# Reviewing a minibinder against a Hamadaea sliding clamp protein

The binder covers a surface made of loops, a short arginine-rich helix and a hydrophobic stretch near the end of the target chain. The target is a DNA polymerase III beta sliding clamp central domain-containing protein from Hamadaea, possibly just one domain of it.

Target sequence: MTAPARAVVRTGGVLAFGAATLRTTWTWRRAVIRLGDREWTITATDRHRIGVTAHAAGGPAVRLHPQHAHVPGPGGAARWKPGHRGGRLERDGRTIDLRMPAFSRGAAEVEVIGDWPDLELVVLSGVFALMTRRRRRTLTIVAIVAATSHGPVV

Starting binder, 76 residues: NPALRAAVERARARYPALEITPLGDGLFLFLGEDGGHLFFAVVRARSAEEFDRKVEEFVAEVERLSDRLAELEDRQ

Here is the predicted structure of the unmutated complex.
């Protein structure tokens, strides 16, 4: 059975997945995720931005680190595989695939296989993890010379 | 050309971090940052269909290059 495609959608400064929203600082070091009356604060766990943790009032709810990931639900251990253009979360044959196109500013395609408790929290935490990871960069100029492929400017 | 202007607005909505600057005479500057690197191109497009194709080609090329650069940086 093929699950329908879903998306994290950006409207202004807010990312949404279903009824949940994420609002971040411009550095992507800290954000607030909200769903109804529920709220989580998600932060990058160190200056290297390798992992993130989302906290509820009762403690940690989601941890996404390449070496160790934890998500809501029984047997909450999971595997988080972040990449440059997206990431994959795996747990007992269940998967969440995130794909963030270039220039999307956090908007993402989401493919979900299996049941995931607090799915919205997990998906938005994944997008935050990928975006905070991008802030580890050194700016370099790379030119794509499309004009030479399409003739001179007239 | 209303169709071309609409294509530009669709691209801006789809790629909000991509700067698209009309330069006149059907020329456009595409400028954006990805993975800590700055990418740009100047393209000619005279129709919405041509513009759509060229913006998608640019984004695809940025993704290929940026993915390769990110892979090299992760090895260090």
């Amino acid at each position: 059975m093929t699950a329908p495609a879903r998306a994290v959608v950006r409207t202004g400064g807010v990312l949404a997945f279903g009824a949940a929203t994420l609002r971040t600082t411009w550095t992507w070091r800290r954000a607030v995720i909200r769903l109804g009356d529920r709220e989580w604060t998600i932060t990058a766990t160190d200056r290297h931005r390798i992992g993130v943790t989302a906290h509820a009032a009762g403690g940690p709810a989601v941890r996404l680190h390449p070496q160790h990931a934890h998500v809501p639900g029984p047997g909450g251990a999971a595997r988080w595989k972040p990449g440059h253009r997206g990431g994959r979360l795996e747990r007992d044959g269940r998967t969440i695939d995130l794909r963030m196109p270039a220039f999307s500013r956090g908007a993402a395609e989401v493919e979900v296989i299996g049941d995931w408790p607090d799915l919205e929290l997990v998906v938005l935490s994944g997008v935050f993890a990928l975006m905070t990871r991008r802030r580890r960069r050194t700016l370099t100029i790379v030119a794509i010379v499309a004009a030479t492929s399409h003739g001179p400017v007239v | 050309n209303p169709a071309l202007r609409a294509a530009v607005e669709r691209a801006r909505a789809r790629y909000p971090a991509l700067e698209i600057t009309p330069l006149g005479d059907g020329l456009f500057l595409f400028l954006g940052e990805d993975g800590g690197h700055l990418f740009f191109a100047v393209v000619r497009a005279r129709s919405a269909e041509e513009f759509d194709r060229k913006v998608e080609e640019f984004v695809a090329e940025v993704e290929r290059l940026s993915d390769r650069l990110a892979e090299l940086e992760d090895r260090q």

All structures are computed, and every outcome reflects a prediction model's score for the interface, not a measurement. Each design is built on and compared with the template, the best design so far. Changes are always to binder residues.

## Val59 to Leu

Changing Val59 to Leu gives a design far inferior by the score. In helix 2, Val59 packs against target Phe103, as do binder Phe58 and Val62. With leucine there is no reliable pose, so the longer side chain may crowd this hydrophobic cluster.

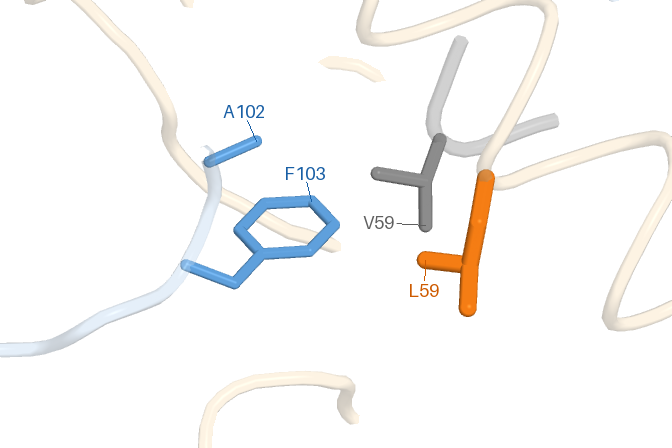
Val59 to Leu beside target Ala102 and Phe103, with the old side chain gray, the new one orange and target residues blue. These views use one predicted model apiece and draw its polar contacts as dashes; the description keeps to bonds found in a majority of the models.

## Pro16 to Arg and Glu33 to Met

With Pro16 to Arg and Glu33 to Met, the design is inferior by the score. Loop residue Pro16 rests on target Ser104, and its backbone hydrogen-bonds to Arg105. Glu33, in strand 2, only grazes target Phe103 and Leu139. The new pose is uncertain. Arginine could loosen the loop and repel Arg105, but neither change is tested alone.

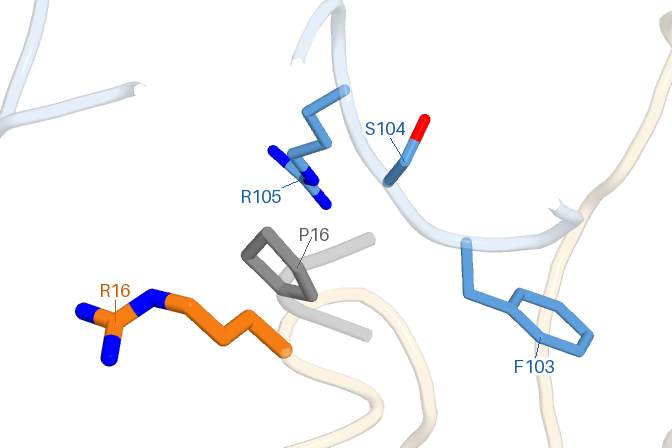
Pro16 to Arg, with target Phe103, Ser104 and Arg105.

## Glu33 to Asn and Phe58 to Gln

The score rates Glu33 to Asn with Phe58 to Gln inferior. No dependable pose emerges. Glutamine replaces a helix 2 ring that packs on target Phe103, a plausible cost, though losing the charge of Glu33 may also matter.

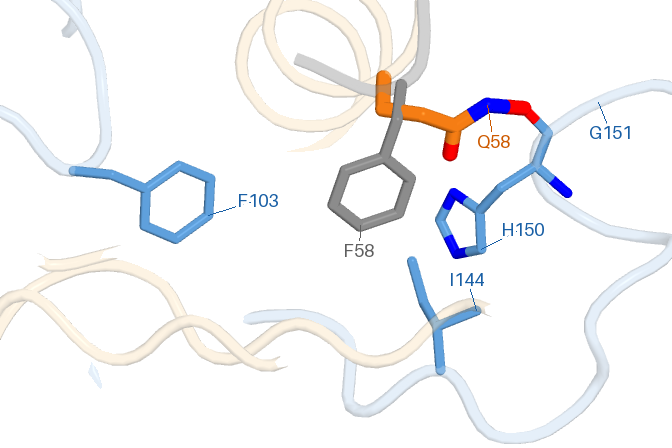
Phe58 to Gln, with target Phe103, Ile144, His150 and Gly151.

## Ala17 to Asp and Gly36 to Asn

Together, Ala17 to Asp and Gly36 to Asn are far inferior by the score. Both sit in loops and make backbone hydrogen bonds, Ala17 with target Phe103, on which it also packs, and Gly36 with target Thr140. The model cannot place this variant confidently, and the pair alone does not show which change is responsible.

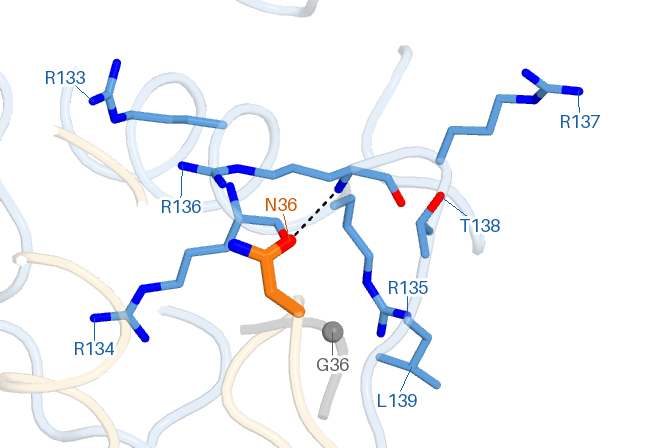
Gly36 to Asn, with target Arg133 through Leu139.

## Gly36 to Asn

On its own, Gly36 to Asn is also far inferior by the score. The pose is again uncertain, and this change could account for the previous result. Glycine allows tight turns and close backbone approach, either of which may be needed to pair with target Thr140.

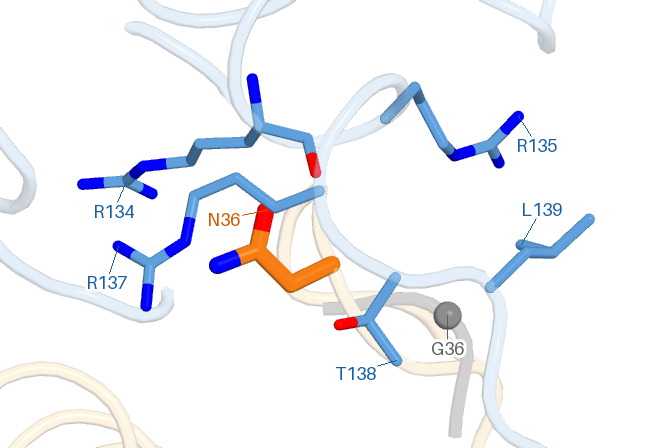
Gly36 to Asn, with target Arg134, Arg135 and Arg137 through Leu139.

## Phe40 to Trp

Phe40 to Trp leaves the score about level. In strand 3, packing on target Ala143 gives way to a backbone hydrogen bond with Ile144. The larger ring seems to fit without adding much.

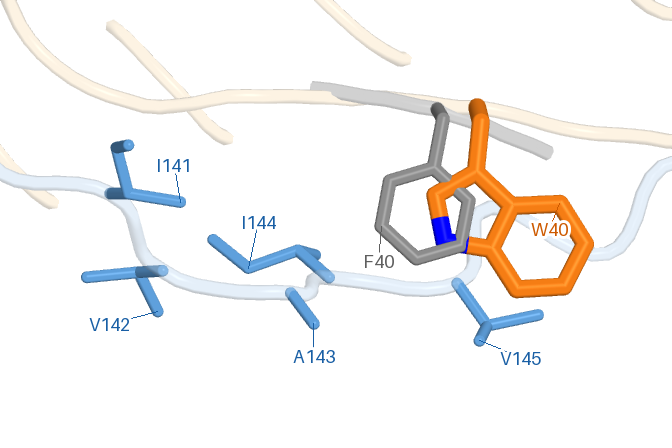
Phe40 to Trp, with target Ile141 through Val145.

## Gly36 to Asn and Val43 to Phe

Combining Gly36 to Asn with Val43 to Phe proves far inferior by the score. Val43, in strand 3, has no stable target contact, and the variant has no trustworthy pose. Asn36 suffices to explain this, so little is learned about Phe43.

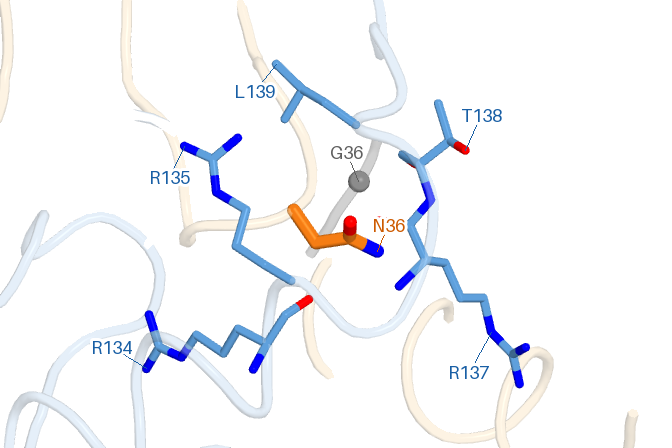
Gly36 to Asn, with target Arg134, Arg135, Arg137, Thr138 and Leu139.

## Asp25 to Gln and Ser66 to Thr

Asp25 to Gln with Ser66 to Thr comes out inferior by the score. Loop residue Asp25 makes no lasting target contact, while Ser66, in helix 2, hydrogen-bonds to target His84. Threonine keeps the hydroxyl, but its branching suits helices less well. With two changes and an uncertain pose, the cause remains open.

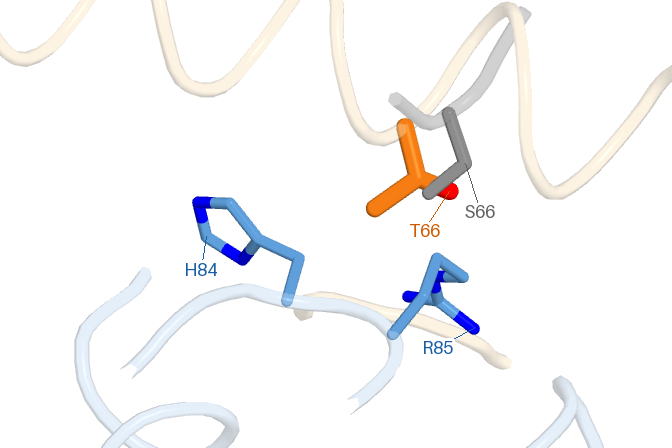
Ser66 to Thr, with target His84 and Arg85.

## Ala41 to Ser

By the score, Ala41 to Ser is essentially neutral. This strand 3 alanine brushes target Ile144 and Ala146, and serine brushes only Ala146. So marginal a contact apparently tolerates a small polar group.

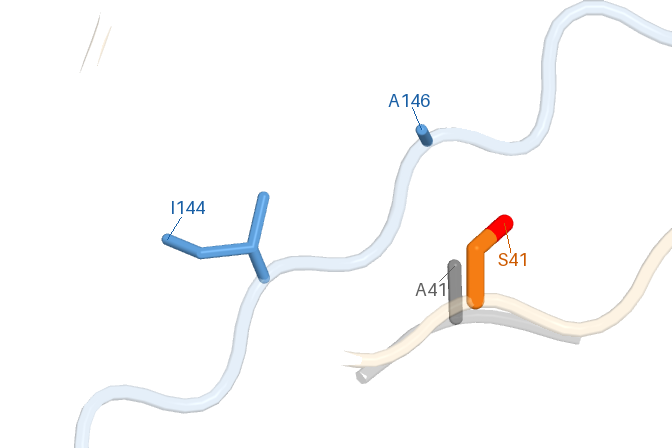
Ala41 to Ser, with target Ile144 and Ala146.

## Phe40 to Val

Phe40 to Val scores on a par with the template. Packing on target Ala143 is replaced by light contact with Ile144, Val145 and Ala146. Since valine and tryptophan both serve, side-chain size seems unimportant here.

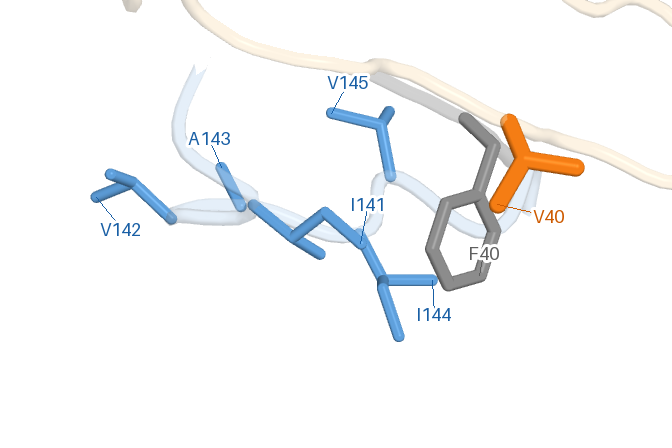
Phe40 to Val, with target Ile141 through Val145.

## Phe39 to Leu and Glu63 to Asn

The design carrying Phe39 to Leu and Glu63 to Asn is far inferior by the score. Phe39, in strand 3, lies against target Val142 and Ile144. Glu63, in helix 2, packs on target Arg85 and Ala102 and hydrogen-bonds to the Ala102 backbone. No confident placement remains. Both replacements are smaller, and asparagine removes a negative charge beside an arginine, so either could be costly.

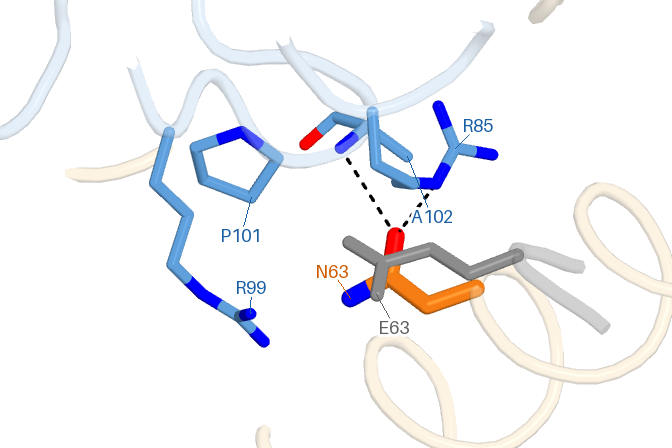
Glu63 to Asn, with target Arg85, Arg99, Pro101 and Ala102.

## Asp34 to Thr and Lys54 to Asn

Asp34 to Thr with Lys54 to Asn is superior by the score, and both enter the template. In strand 2, Asp34 gives up a hydrogen bond to target His84 and a salt bridge to Arg85, while threonine packs on Phe103. Position 54, in helix 2, merely trades a glancing contact with target His150 for one with Ala147.

Elsewhere, binder Tyr15 gains packing on target Pro101, Gly35 forms a backbone hydrogen bond with Arg134, and Asp67 bonds to the His84 backbone. Binder Ser66 and Ala70 lose their hydrogen bond and packing, respectively, with His84. Fuller enclosure of Phe103 may explain the gain, though the two changes are not separated.

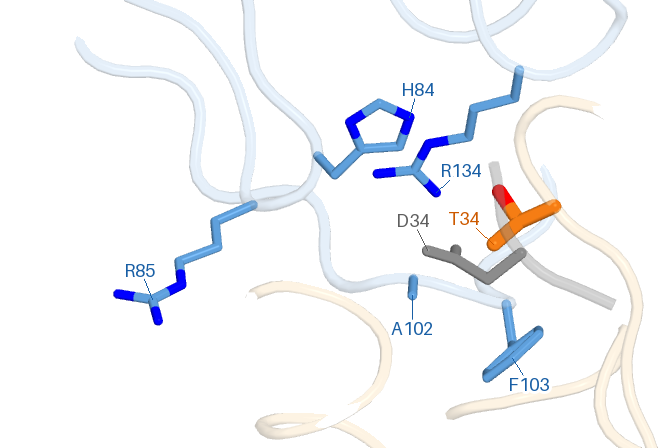
Asp34 to Thr, with target His84, Arg85, Ala102, Phe103 and Arg134.

## Leu18 to His

Against the new template, Leu18 to His is far inferior by the score. This loop leucine packs on target Phe103, and histidine leaves the pose unresolved. A polar ring probably fits poorly in that hydrophobic space.

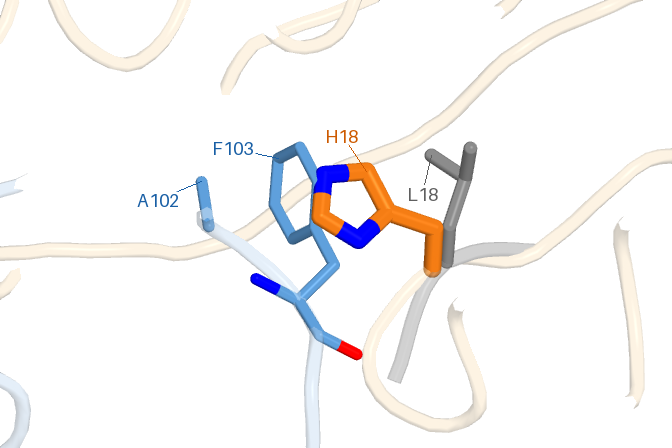
Leu18 to His, laid onto the earlier design's pose, with target Ala102 and Phe103.

## Arg14 to Ile and Leu38 to Val

Arg14 to Ile plus Leu38 to Val ranks inferior by the score. Position 14, in helix 1, skims target Ser104 and now Phe103 too. In strand 3, light contact from Leu38 becomes backbone hydrogen bonding from valine to target Thr140 and Val142, and binder Phe39 gains packing on Ile144. These added contacts do not explain the decline.

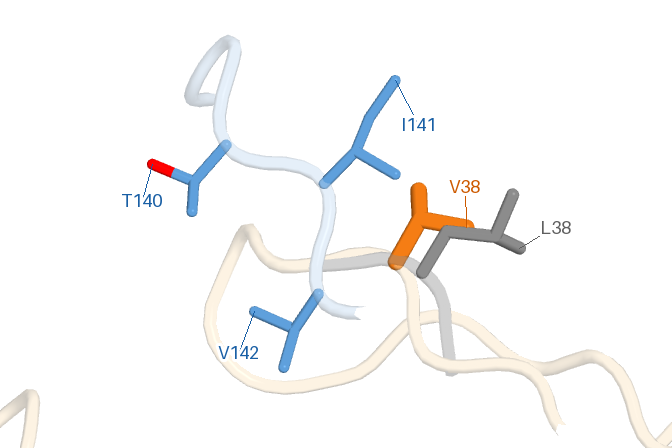
Leu38 to Val, with target Thr140, Ile141 and Val142.

## Ala17 to Asp

Ala17 to Asp, this time alone, is superior by the score and joins the template. Aspartate keeps the backbone bond and packing with target Phe103, packs on Arg105, and forms salt bridges with Arg105 and Arg135. Binder Pro16 and Phe39 gain packing on target Arg10 and Ile144, respectively, while Tyr15 loses Pro101.

Charge pairing probably drives the gain. Asn36 may have masked it earlier, although the template also differed then.

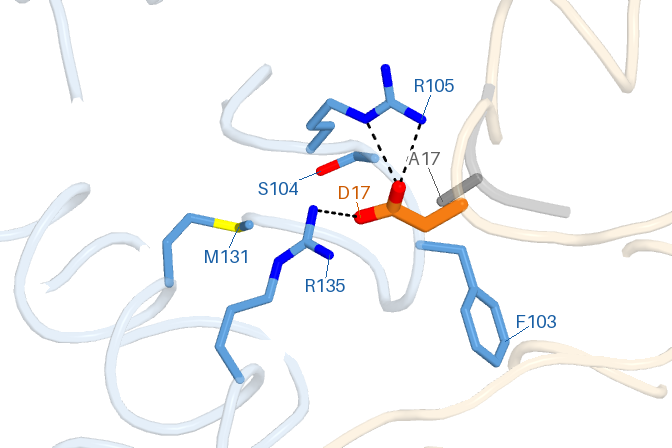
Ala17 to Asp, with target Phe103, Ser104, Arg105, Met131 and Arg135.

## Glu57 to Ala and Ala70 to Asp

The score finds Glu57 to Ala with Ala70 to Asp superior, and both helix 2 changes are kept. Position 57 loses faint contacts with target Thr148 and His150. Where Ala70 only grazes target His84, aspartate hydrogen-bonds to it and forms salt bridges with Arg133 and Arg136.

Meanwhile, binder Leu38 and Phe40 stop packing on target Ile141, and Phe40 loses a backbone bond to Val142. The new salt bridges are the likeliest benefit, but Asp70 is not tested alone.

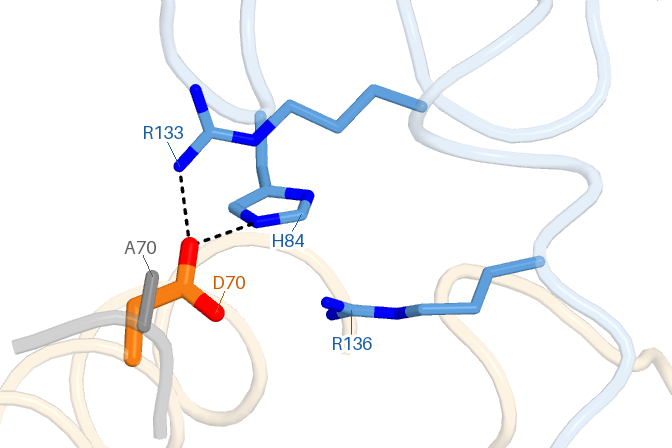
Ala70 to Asp, with target His84, Arg133 and Arg136.

## What the predictions favor

The best design carries Asp17, Thr34, Asn54, Ala57 and Asp70. It is far superior to the start by the score, and its predicted interface is confident.

Final binder: NPALRAAVERARARYPDLEITPLGDGLFLFLGETGGHLFFAVVRARSAEEFDRNVEAFVAEVERLSDRLDELEDRQ

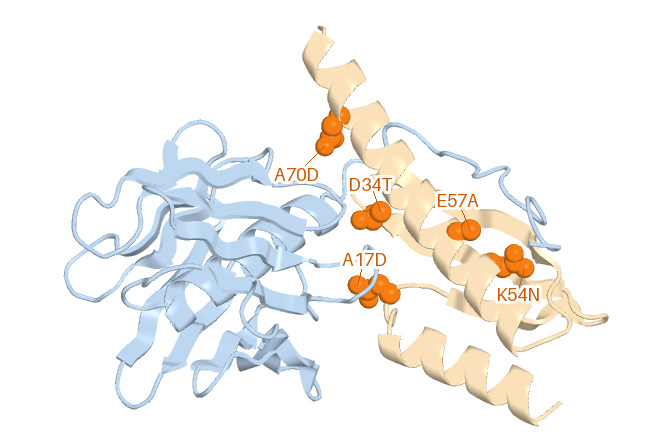
The whole final complex, with the target pale blue, the binder pale orange and side chains that differ from the start as orange spheres.

The predictions favor a close, largely hydrophobic pocket around target Phe103, formed by binder Tyr15, Leu18, Thr34, Phe58 and Val62, with Pro16 resting on the adjoining target loop. Around it, they favor acidic side chains facing the target's arginines: Asp17 for Arg105 and Arg135, Glu63 and Asp67 for Arg85, and Asp70 for Arg133 and Arg136. Binder Ser66 helps these helix 2 acids cover target His84.

Binder positions 40 and 41 tolerate the replacements tried, and strand 3 is absent from the main final contacts. The clearest things to avoid are histidine at 18, leucine at 59 and asparagine at 36, where glycine is the safer choice. Replacing Pro16, Phe39, Phe58, Glu63 or Ser66 also warrants caution, though that evidence comes only from paired changes.